The starting design, a 66-residue minibinder, lay against a thaumatin-like protein with its two strands paired to the target's strands, backbone to backbone. Its two helices covered a neighbouring surface, and its arginine-rich end reached several acidic target residues.

Target sequence: MDGGLELRTGQSVDINATQGWSGRFWGRRSCSFDNSGKGSCVTGDCGGVLKCAGAGAAPPATLAEFTLDSPVDFYDVSLVDGYNMPVSIFPSGGSGECKAVTRVSDLNHRCPKDLQVLRNGTVVACNSACMAFNKLEYCCSGAYSTLETCEPTEYSNMFKASCPTSYSYAYDDPTSTFTCKGANYLIRFC

Starting binder sequence: MEPVRFKKNRKLRLYFSDDDRVVFGFDPLFTFAMELFRDLVKENPGLTDEEILELYRLFWRFFRRR

The two are predicted to dock like this:
């Protein structure tokens, strides 16, 4: 898999995942690429190339995360790296819990000023507190690197209120990880 | 020779519904940690679904902490 593709409004693309596939999906906005696939995106950029080739998204980016057949599918939407656009996951054809992870509200409209990413006066993304402030308690690192020591903050609580079924911080597991067995998935951007 | 196992590819459909366009990215993450998780589950058939979920959460933490 090449790690990048353009979609226009109303388009879809099917990606066939092999047994036990694990990975992340994200959207990128305001991209410009030349004929060799080099350029940049304002949000979700992966090192200035169309085909990310194993490079991850530059935060802030909303992530859809999957691990298939292990021995069930695990999936989530994560805001731990911030938010740049709504993302939803809809399983089909599977068994078990198989709940949809739906967007609730556009976090860019509720983004605190300290976390806003602006372009031309418009909020285009919302940073995580970890990326914005680089403090151990926001990043769940150092003395805050366990389930018991890394707690929700005012910022992760705000993310969670906007997106109750998405990861708002690294240990937000009880409300944020979902399972389904043998499903296909629709990953909806916006 | 090992028996041929049925391998069902899963369809991951990416769909964009806004009035603009998006360039999506994806990162097929197949790390040593996820290999260890799968091996641990395989070698411990007595694990409950709850225990497997907790192990999954433990191994995925490396990708959520920044």
């Amino acid at each position: 898999m090449d790690g990048g593709l353009e979609l226009r409004t109303g388009q879809s693309v099917d990606i066939n995942a092999t047994q036990g596939w694990s990975g992340r999906f994200w959207g990128r906005r305001s991209c410009s690429f030349d004929n060799s696939g080099k350029g940049s995106c304002v949000t979700g950029d992966c090192g200035g190339v169309l085909k990310c080739a194993g490079a991850g998204a530059a935060p802030p980016a909303t992530l859809a995360e999957f691990t298939l057949d292990s021995p069930v599918d695990f999936y989530d939407v994560s805001l731990v790296d911030g938010y740049n656009m709504p993302v939803s996951i809809f399983p089909s054809g599977g068994s078990g819990e198989c709940k949809a992870v739906t967007r609730v509200s556009d976090l860019n409209h509720r983004c605190p000023k300290d976390l806003q990413v602006l372009r031309n006066g418009t909020v285009v993304a919302c940073n995580s507190a970890c990326m914005a402030f680089n403090k151990l308690e926001y990043c769940c690192s150092g003395a805050y690197s366990t389930l018991e020591t890394c707690e929700p903050t005012e910022y992760s609580n705000m993310f969670k209120a906007s997106c109750p079924t998405s990861y708002s911080y690294a240990y937000d597991d009880p409300t944020s990880t979902f399972t389904c067995k043998g499903a296909n998935y629709l990953i909806r951007f916006c | 020779m090992e028996p041929v196992r049925f391998k069902k590819n899963r369809k991951l459909r990416l769909y964009f519904s806004d009035d603009d366009r998006v360039v999506f990215g994806f990162d097929p993450l197949f790390t040593f940690a996820m290999e260890l998780f799968r091996d641990l589950v395989k070698e411990n058939p007595g694990l409950t679904d709850e225990e497997i979920l907790e192990l999954y959460r433990l191994f995925w933490r490396f990708f959520r902490r920044r």

Every structure and binding effect described here was computed, not measured. Each mutant was made from the best design so far and compared with it; all changes were in the binder.

## Mutant 1

Leu14Val+Ser17Glu was predicted to be tolerated, with no net gain, so the starting design stayed. The shorter Val14 still touched target Phe25 but traded side-chain contact with Val13, Ile15 and Ile187 for Phe189. Glu17 turned a hydrogen bond to target Arg188 into a salt bridge. Both kept their backbone pairing, which may explain the even result.

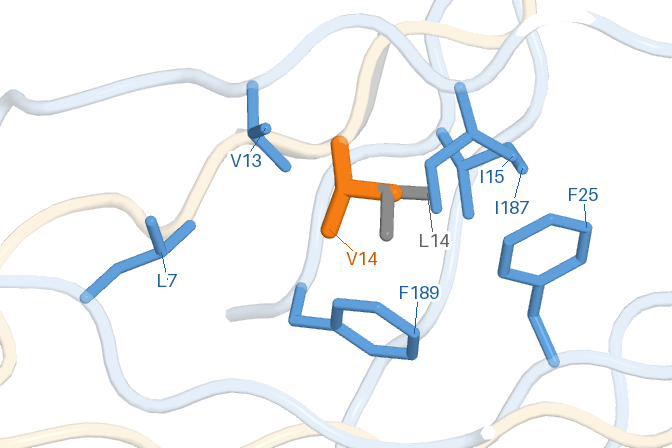
Leu14Val, with the old side chain gray, the new one orange and target residues, including Phe25 and Phe189, blue. Each close-up shows one of several predicted models, with close polar atoms joined by dashes; the text follows the consensus of the predictions, so the two can differ.

## Mutant 2

Leu29Phe+Phe37Gly+Arg66Asp was predicted to be damaging and was dropped. It could not be placed reliably on the target. Glycine removed a ring that had rested on target Ser70 and Phe74, and aspartate reversed a charge that had paired with target Asp81. Either could have hurt, as could extra bulk at binder position 29.

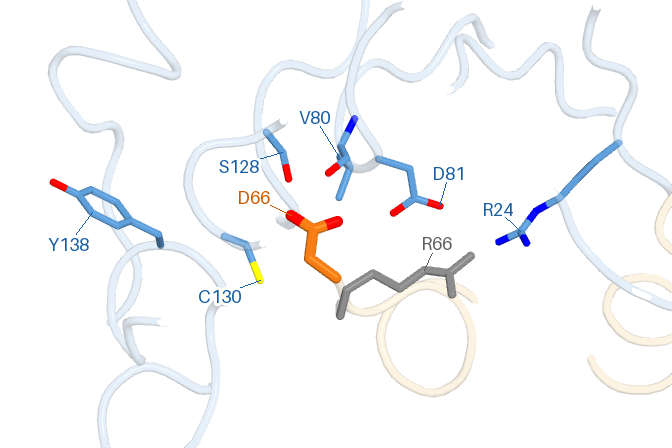
Arg66Asp near target Asp81 and Cys130.

## Mutant 3

Val4Tyr+Arg10Gln+Asp19Glu was predicted to be advantageous and became the best design so far. On the binder's first strand, Gln10 gave up salt bridges to target Asp69 and Asp73, hydrogen-bonding to Asp73 instead. Binder loop position 4 made no lasting contact, and position 19 only grazed the target. These contacts did not explain the gain.

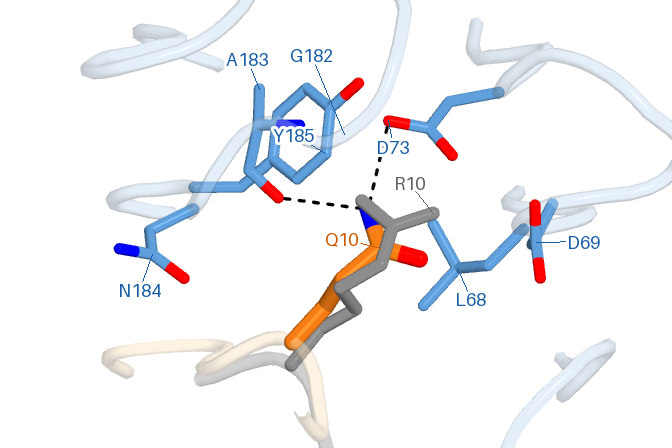
Arg10Gln near target Leu68, Asp69 and Asp73.

## Mutant 4

Predicted to be tolerated but no better, Val22Arg+Pro28Lys+Arg38Lys was not kept. Arg22 lost valine's contact with target Phe189 and showed backbone pairing with Leu7. Binder Lys28 hardly reached the target, while Lys38 preserved the hydrogen bond to target Gly20.

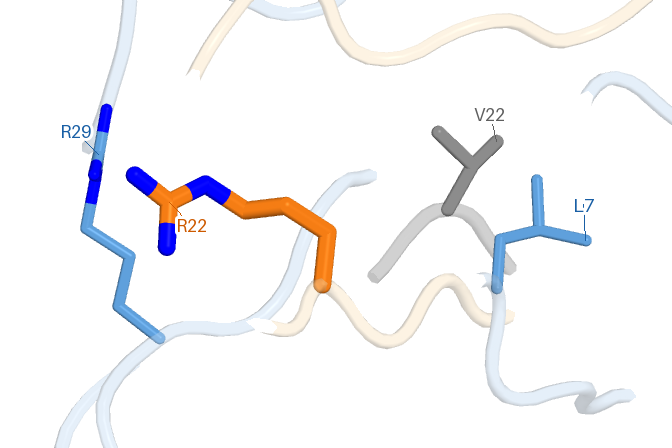
Val22Arg near target Leu7 and Arg29, with the old binder overlaid on the new pose.

## Mutant 5

Phe16Met+Val23Leu+Phe37Glu was predicted to be severely damaging and was discarded. No reliable bound arrangement emerged. Binder Phe16 had lain against target Leu7 and Phe189, and binder Phe37 against target Ser70 and Phe74. A charge on that partly nonpolar surface may have been costly, but the effect of Glu37 could not be separated from the two strand changes.

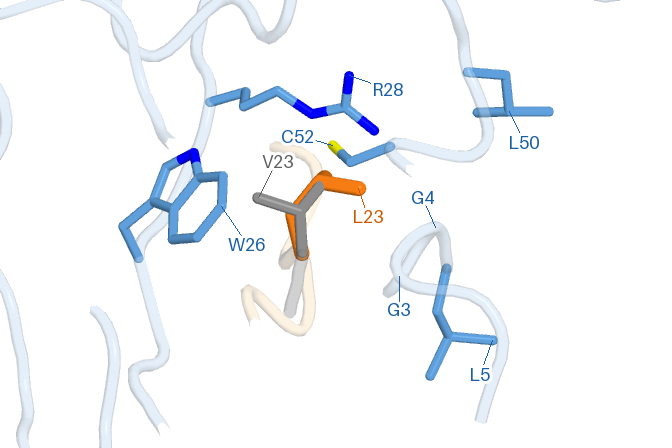
Val23Leu near target Gly4, Trp26 and Arg28.

## Mutant 6

Trp60Arg was predicted to be tolerated, leaving the best design so far unchanged. In the binder's second helix, tryptophan had leaned on target Glu65. Arg60 formed salt bridges with target Glu65 and Asp76, but binder Arg64 lost those same bridges. One arginine apparently just took over from another.

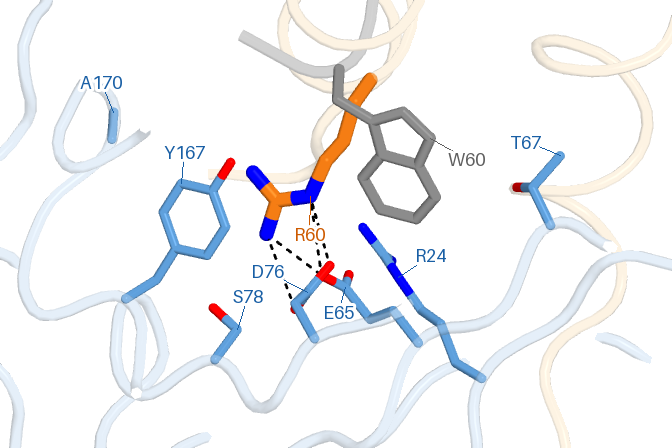
Trp60Arg near target Glu65, Asp76 and Tyr167.

## Mutant 7

Arg65Lys+Arg66Phe was set aside after it was predicted to be damaging. Binder Arg65 had hydrogen-bonded to the backbone of target Ser145, while binder Arg66 had bridged to target Asp81 and paired with Cys139. Neither replacement held a steady contact, suggesting that arginine's reach and hydrogen bonding helped anchor the tail.

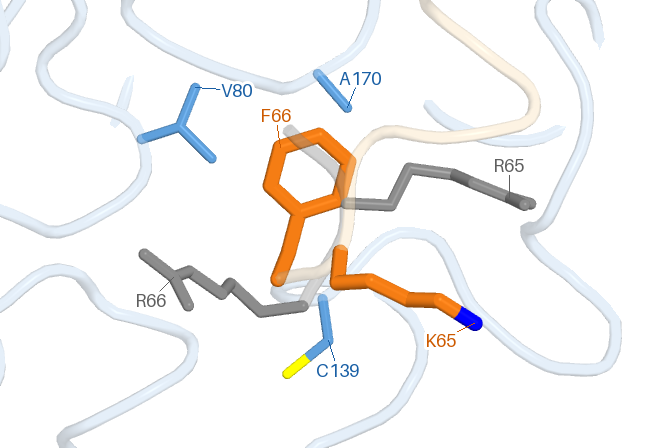
Arg65Lys+Arg66Phe near target Val80, Cys139 and Ala170, with the old binder overlaid on the new pose.

## Mutant 8

Val23Glu was predicted to be tolerated, without benefit, and was not adopted. On the second strand, Glu23 hydrogen-bonded to the backbones of target Glu6 and Arg28 but brought its negative charge close to Glu6. Repulsion may have offset the bonding.

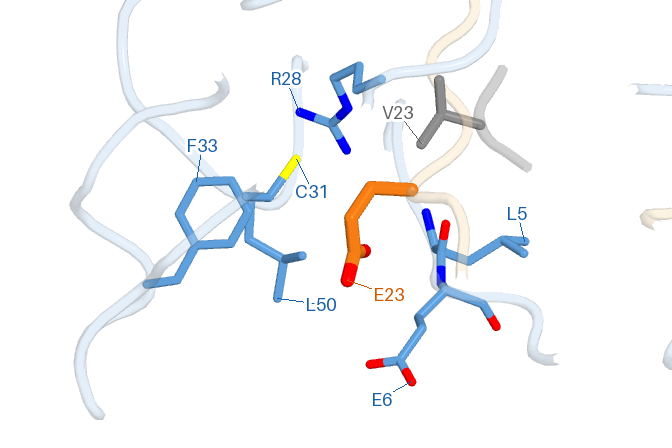
Val23Glu near target Glu6 and Arg28, with the old binder overlaid on the new pose.

## Mutant 9

Tyr15Leu+Arg57Lys was predicted to be damaging and went no further. Leu15 kept its strand pairing and contact with target Arg188, exchanging Gly10 for Leu186. Binder Lys57 lost arginine's hydrogen bond to the backbone of target Asp173. Either that bond or the aromatic ring may have mattered.

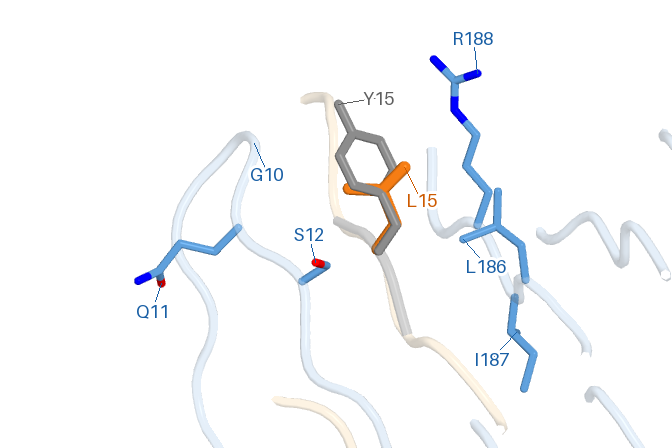
Tyr15Leu near target Gly10, Leu186 and Arg188.

## Mutant 10

Leu14Val+Asp27Gln was predicted to be advantageous, and both changes were carried forward. Val14 again met target Phe25 and Phe189. Where binder Asp27 had only skimmed the surface, the longer, neutral glutamine lay along target Trp26, Ala55 and Gly56 and hydrogen-bonded to the Gly54 backbone, while its own backbone paired with Arg24. Leu14Val had brought no gain alongside Ser17Glu, which hinted at Gln27, though neither change was tested alone.

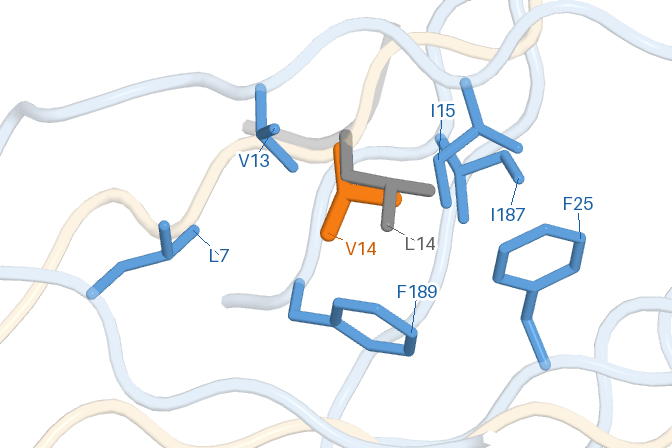
Leu14Val near target Ile15, Phe25 and Phe189.

## Mutant 11

Asn9Ser was predicted to be tolerated but neutral, and was not retained. The loop asparagine had no stable partner, and serine merely brushed target Asn16 and Ala17, so little seemed to be at stake.

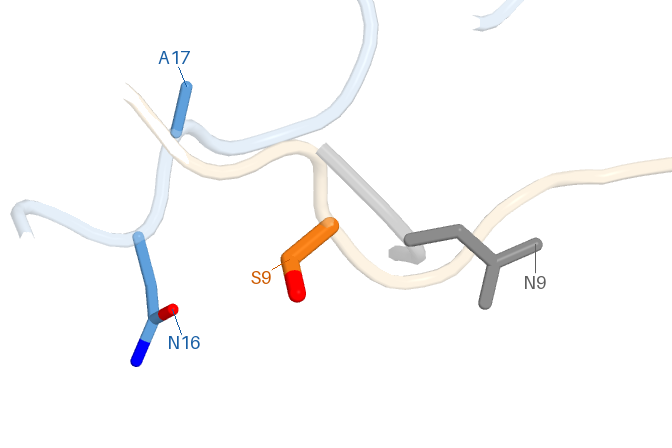
Asn9Ser near target Asn16 and Ala17, with the old binder overlaid on the new pose.

## Mutant 12

Arg38Tyr, on its own, was predicted to be advantageous and joined the best design so far. From the first helix, arginine had hydrogen-bonded to target Gly20 and Ser70. Tyrosine bonded to the backbones of target Gly20, Trp21 and Leu68 and rested against Thr67 and Ser70. Its rigid ring and hydroxyl probably fitted this site better than a flexible charged chain.

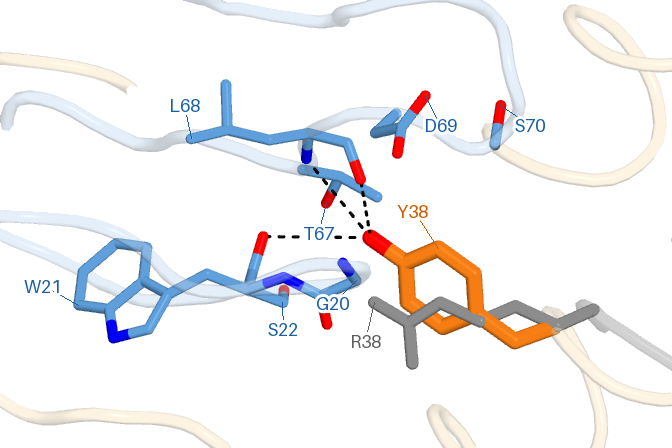
Arg38Tyr near target Gly20, Trp21, Thr67 and Leu68.

## Mutant 13

Val23Ala+Phe26Leu was predicted to be tolerated, with no advantage, and was not kept. Ala23 lost target Cys31 and Phe33, while binder Leu26 stayed on target Phe25 and swapped Met1 and Ile15 for Trp21. Both retained their backbone pairing, perhaps allowing the smaller side chains to suffice.

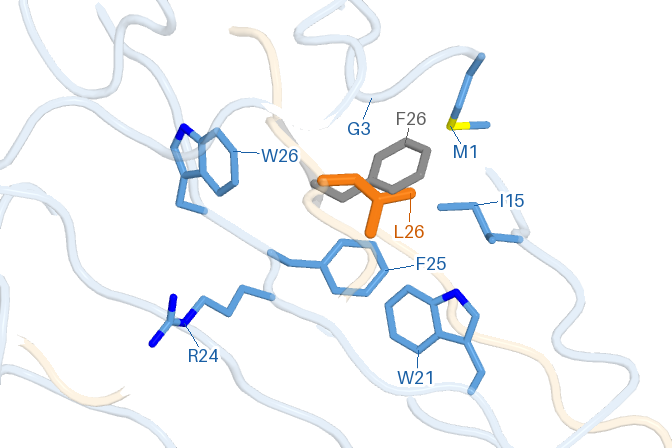
Phe26Leu near target Ile15, Trp21 and Phe25.

## Mutant 14

Lys7Thr was predicted to be tolerated, making no real difference, so lysine stayed. It had made only glancing contact with target Asn184, and threonine had no steady partner, as might be expected of a peripheral loop position.

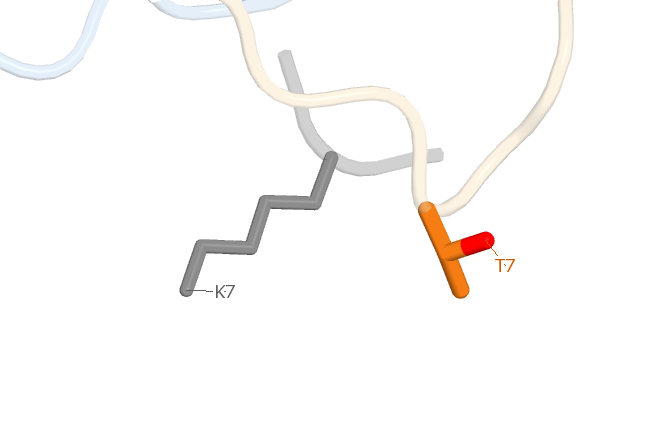
Lys7Thr, with the old binder overlaid on the new pose and no target residue close enough to draw.

## Mutant 15

Together, Asp20Glu+Gly25Ser+Tyr56Phe was predicted to be damaging and was dropped. Binder Glu20 remained marginal, and Phe56 kept tyrosine's contacts. Ser25 added hydrogen bonds to target Trp26 and Arg28, but neighbouring binder Phe24 lost its backbone bond to Arg28. Adding a side chain may have disturbed the strand, although the contacts gave no clear cause.

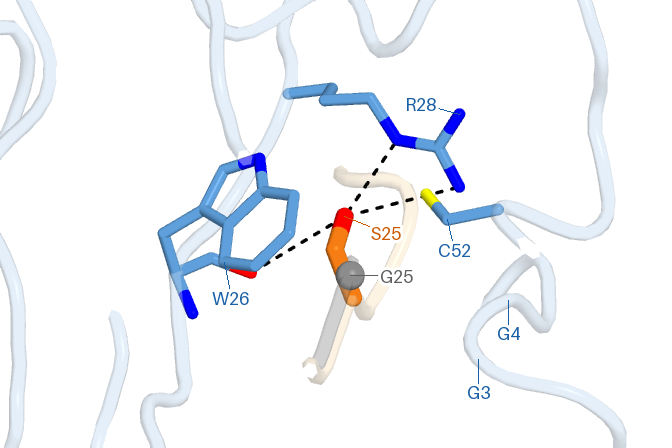
Gly25Ser near target Trp26 and Arg28.

## Mutant 16

Asn9Val+Phe16Leu was predicted to be advantageous, giving a new best design so far. Val9 settled against target Asn16. Binder Leu16 nestled among target Leu7, Arg8, Thr9, Phe189 and Cys190 and paired with Gly10 and Gln11. Phe16 had no steady contact in this comparison, although it had occupied that site in earlier models. Leucine may have seated more consistently, but neither change was isolated.

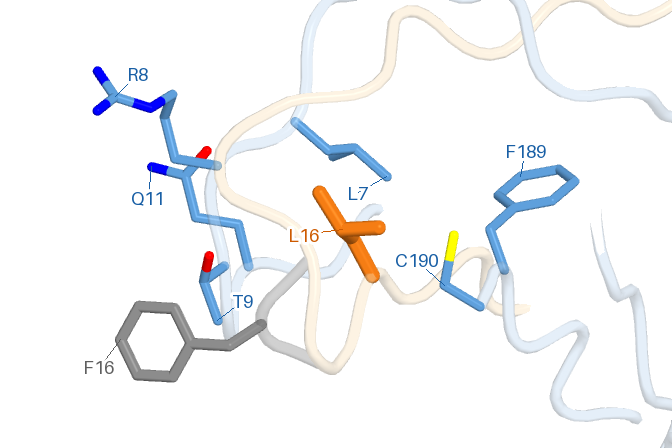
Phe16Leu near target Leu7, Phe189 and Cys190, with the old binder overlaid on the new pose.

## Mutant 17

Leu16Gln+Phe26His was predicted to be damaging and was not adopted. Gln16 still met target Leu7 and Phe189, even adding hydrogen bonds to the target backbone. Binder His26 kept phenylalanine's neighbours, including target Ile15 and Phe25. The likely cost was moving polar groups out of water into largely hydrophobic surroundings.

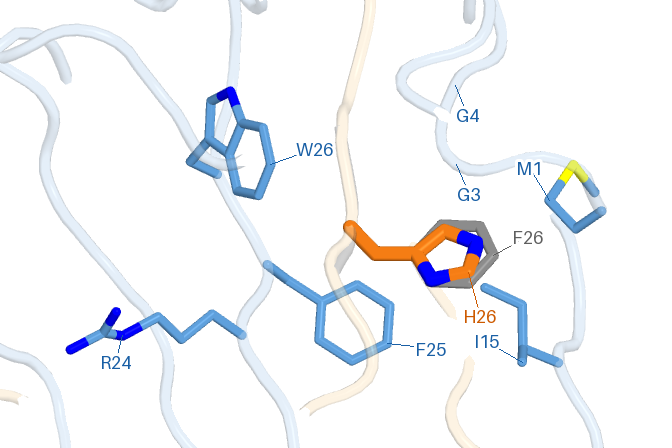
Phe26His near target Met1, Ile15 and Phe25.

## Mutant 18

Predicted to be damaging, Leu12Arg+Glu19Lys was discarded. Binder Leu12 had sat among target Trp21, Phe25, Phe66 and Tyr185, and binder Glu19 had formed a salt bridge with target Arg29. Neither replacement stayed in contact, and binder Gln10 lost hydrogen bonds too. A charge at the aromatic pocket, the reversed loop charge, or both may have loosened the strand.

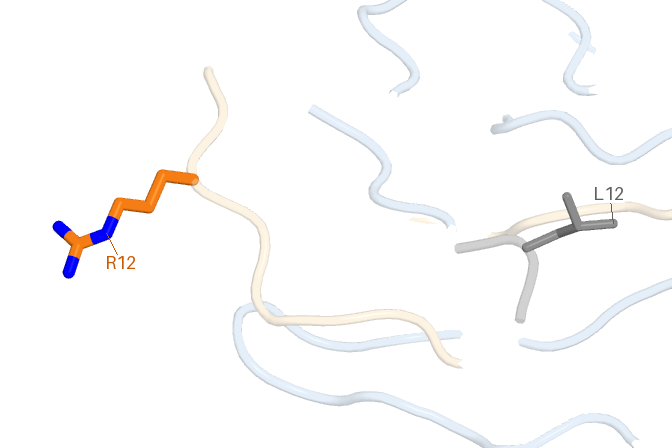
Leu12Arg, with the old binder overlaid on the new pose and no target residue close enough to draw.

## The resulting design

Mutant 16 was the best overall and was predicted to be far better than the start. It carried Val4Tyr+Asn9Val+Arg10Gln+Leu14Val+Phe16Leu+Asp19Glu+Asp27Gln+Arg38Tyr, and its interface was modelled with confidence.

Final binder sequence: MEPYRFKKVQKLRVYLSDEDRVVFGFQPLFTFAMELFYDLVKENPGLTDEEILELYRLFWRFFRRR

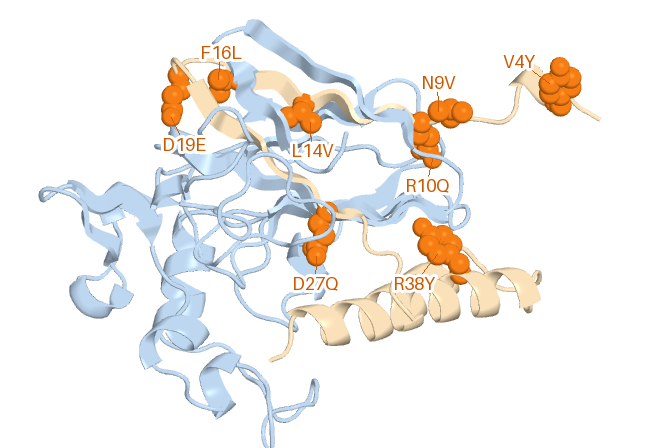
The final complex, with the target pale blue, the binder pale orange and side chains that differ from the start as orange spheres.

For this target, the predictions favored two backbone-paired binder strands with nonpolar side chains at positions 12, 14, 16, 24 and 26, facing the surface around target Leu7, Phe25 and Phe189. Tyrosine at binder position 38 was the only gain traced to a single change. Glutamines at binder positions 10 and 27, which supplied uncharged hydrogen bonds, came in favored combinations. The preferred binder also kept Phe37 against the target, an acid at position 19 near target Arg29, and arginines at positions 57 and 64 to 66 for the target's acidic and backbone groups.

The predictions disfavored combinations that put polar or charged residues at binder positions 12, 16, 26 or 37, or removed the tail arginines. Even conservative-looking combinations replacing binder Tyr15 and Arg57, or Asp20, Gly25 and Tyr56, fared worse, whereas positions 7, 9, 23 and 60 each accepted a substitution alone.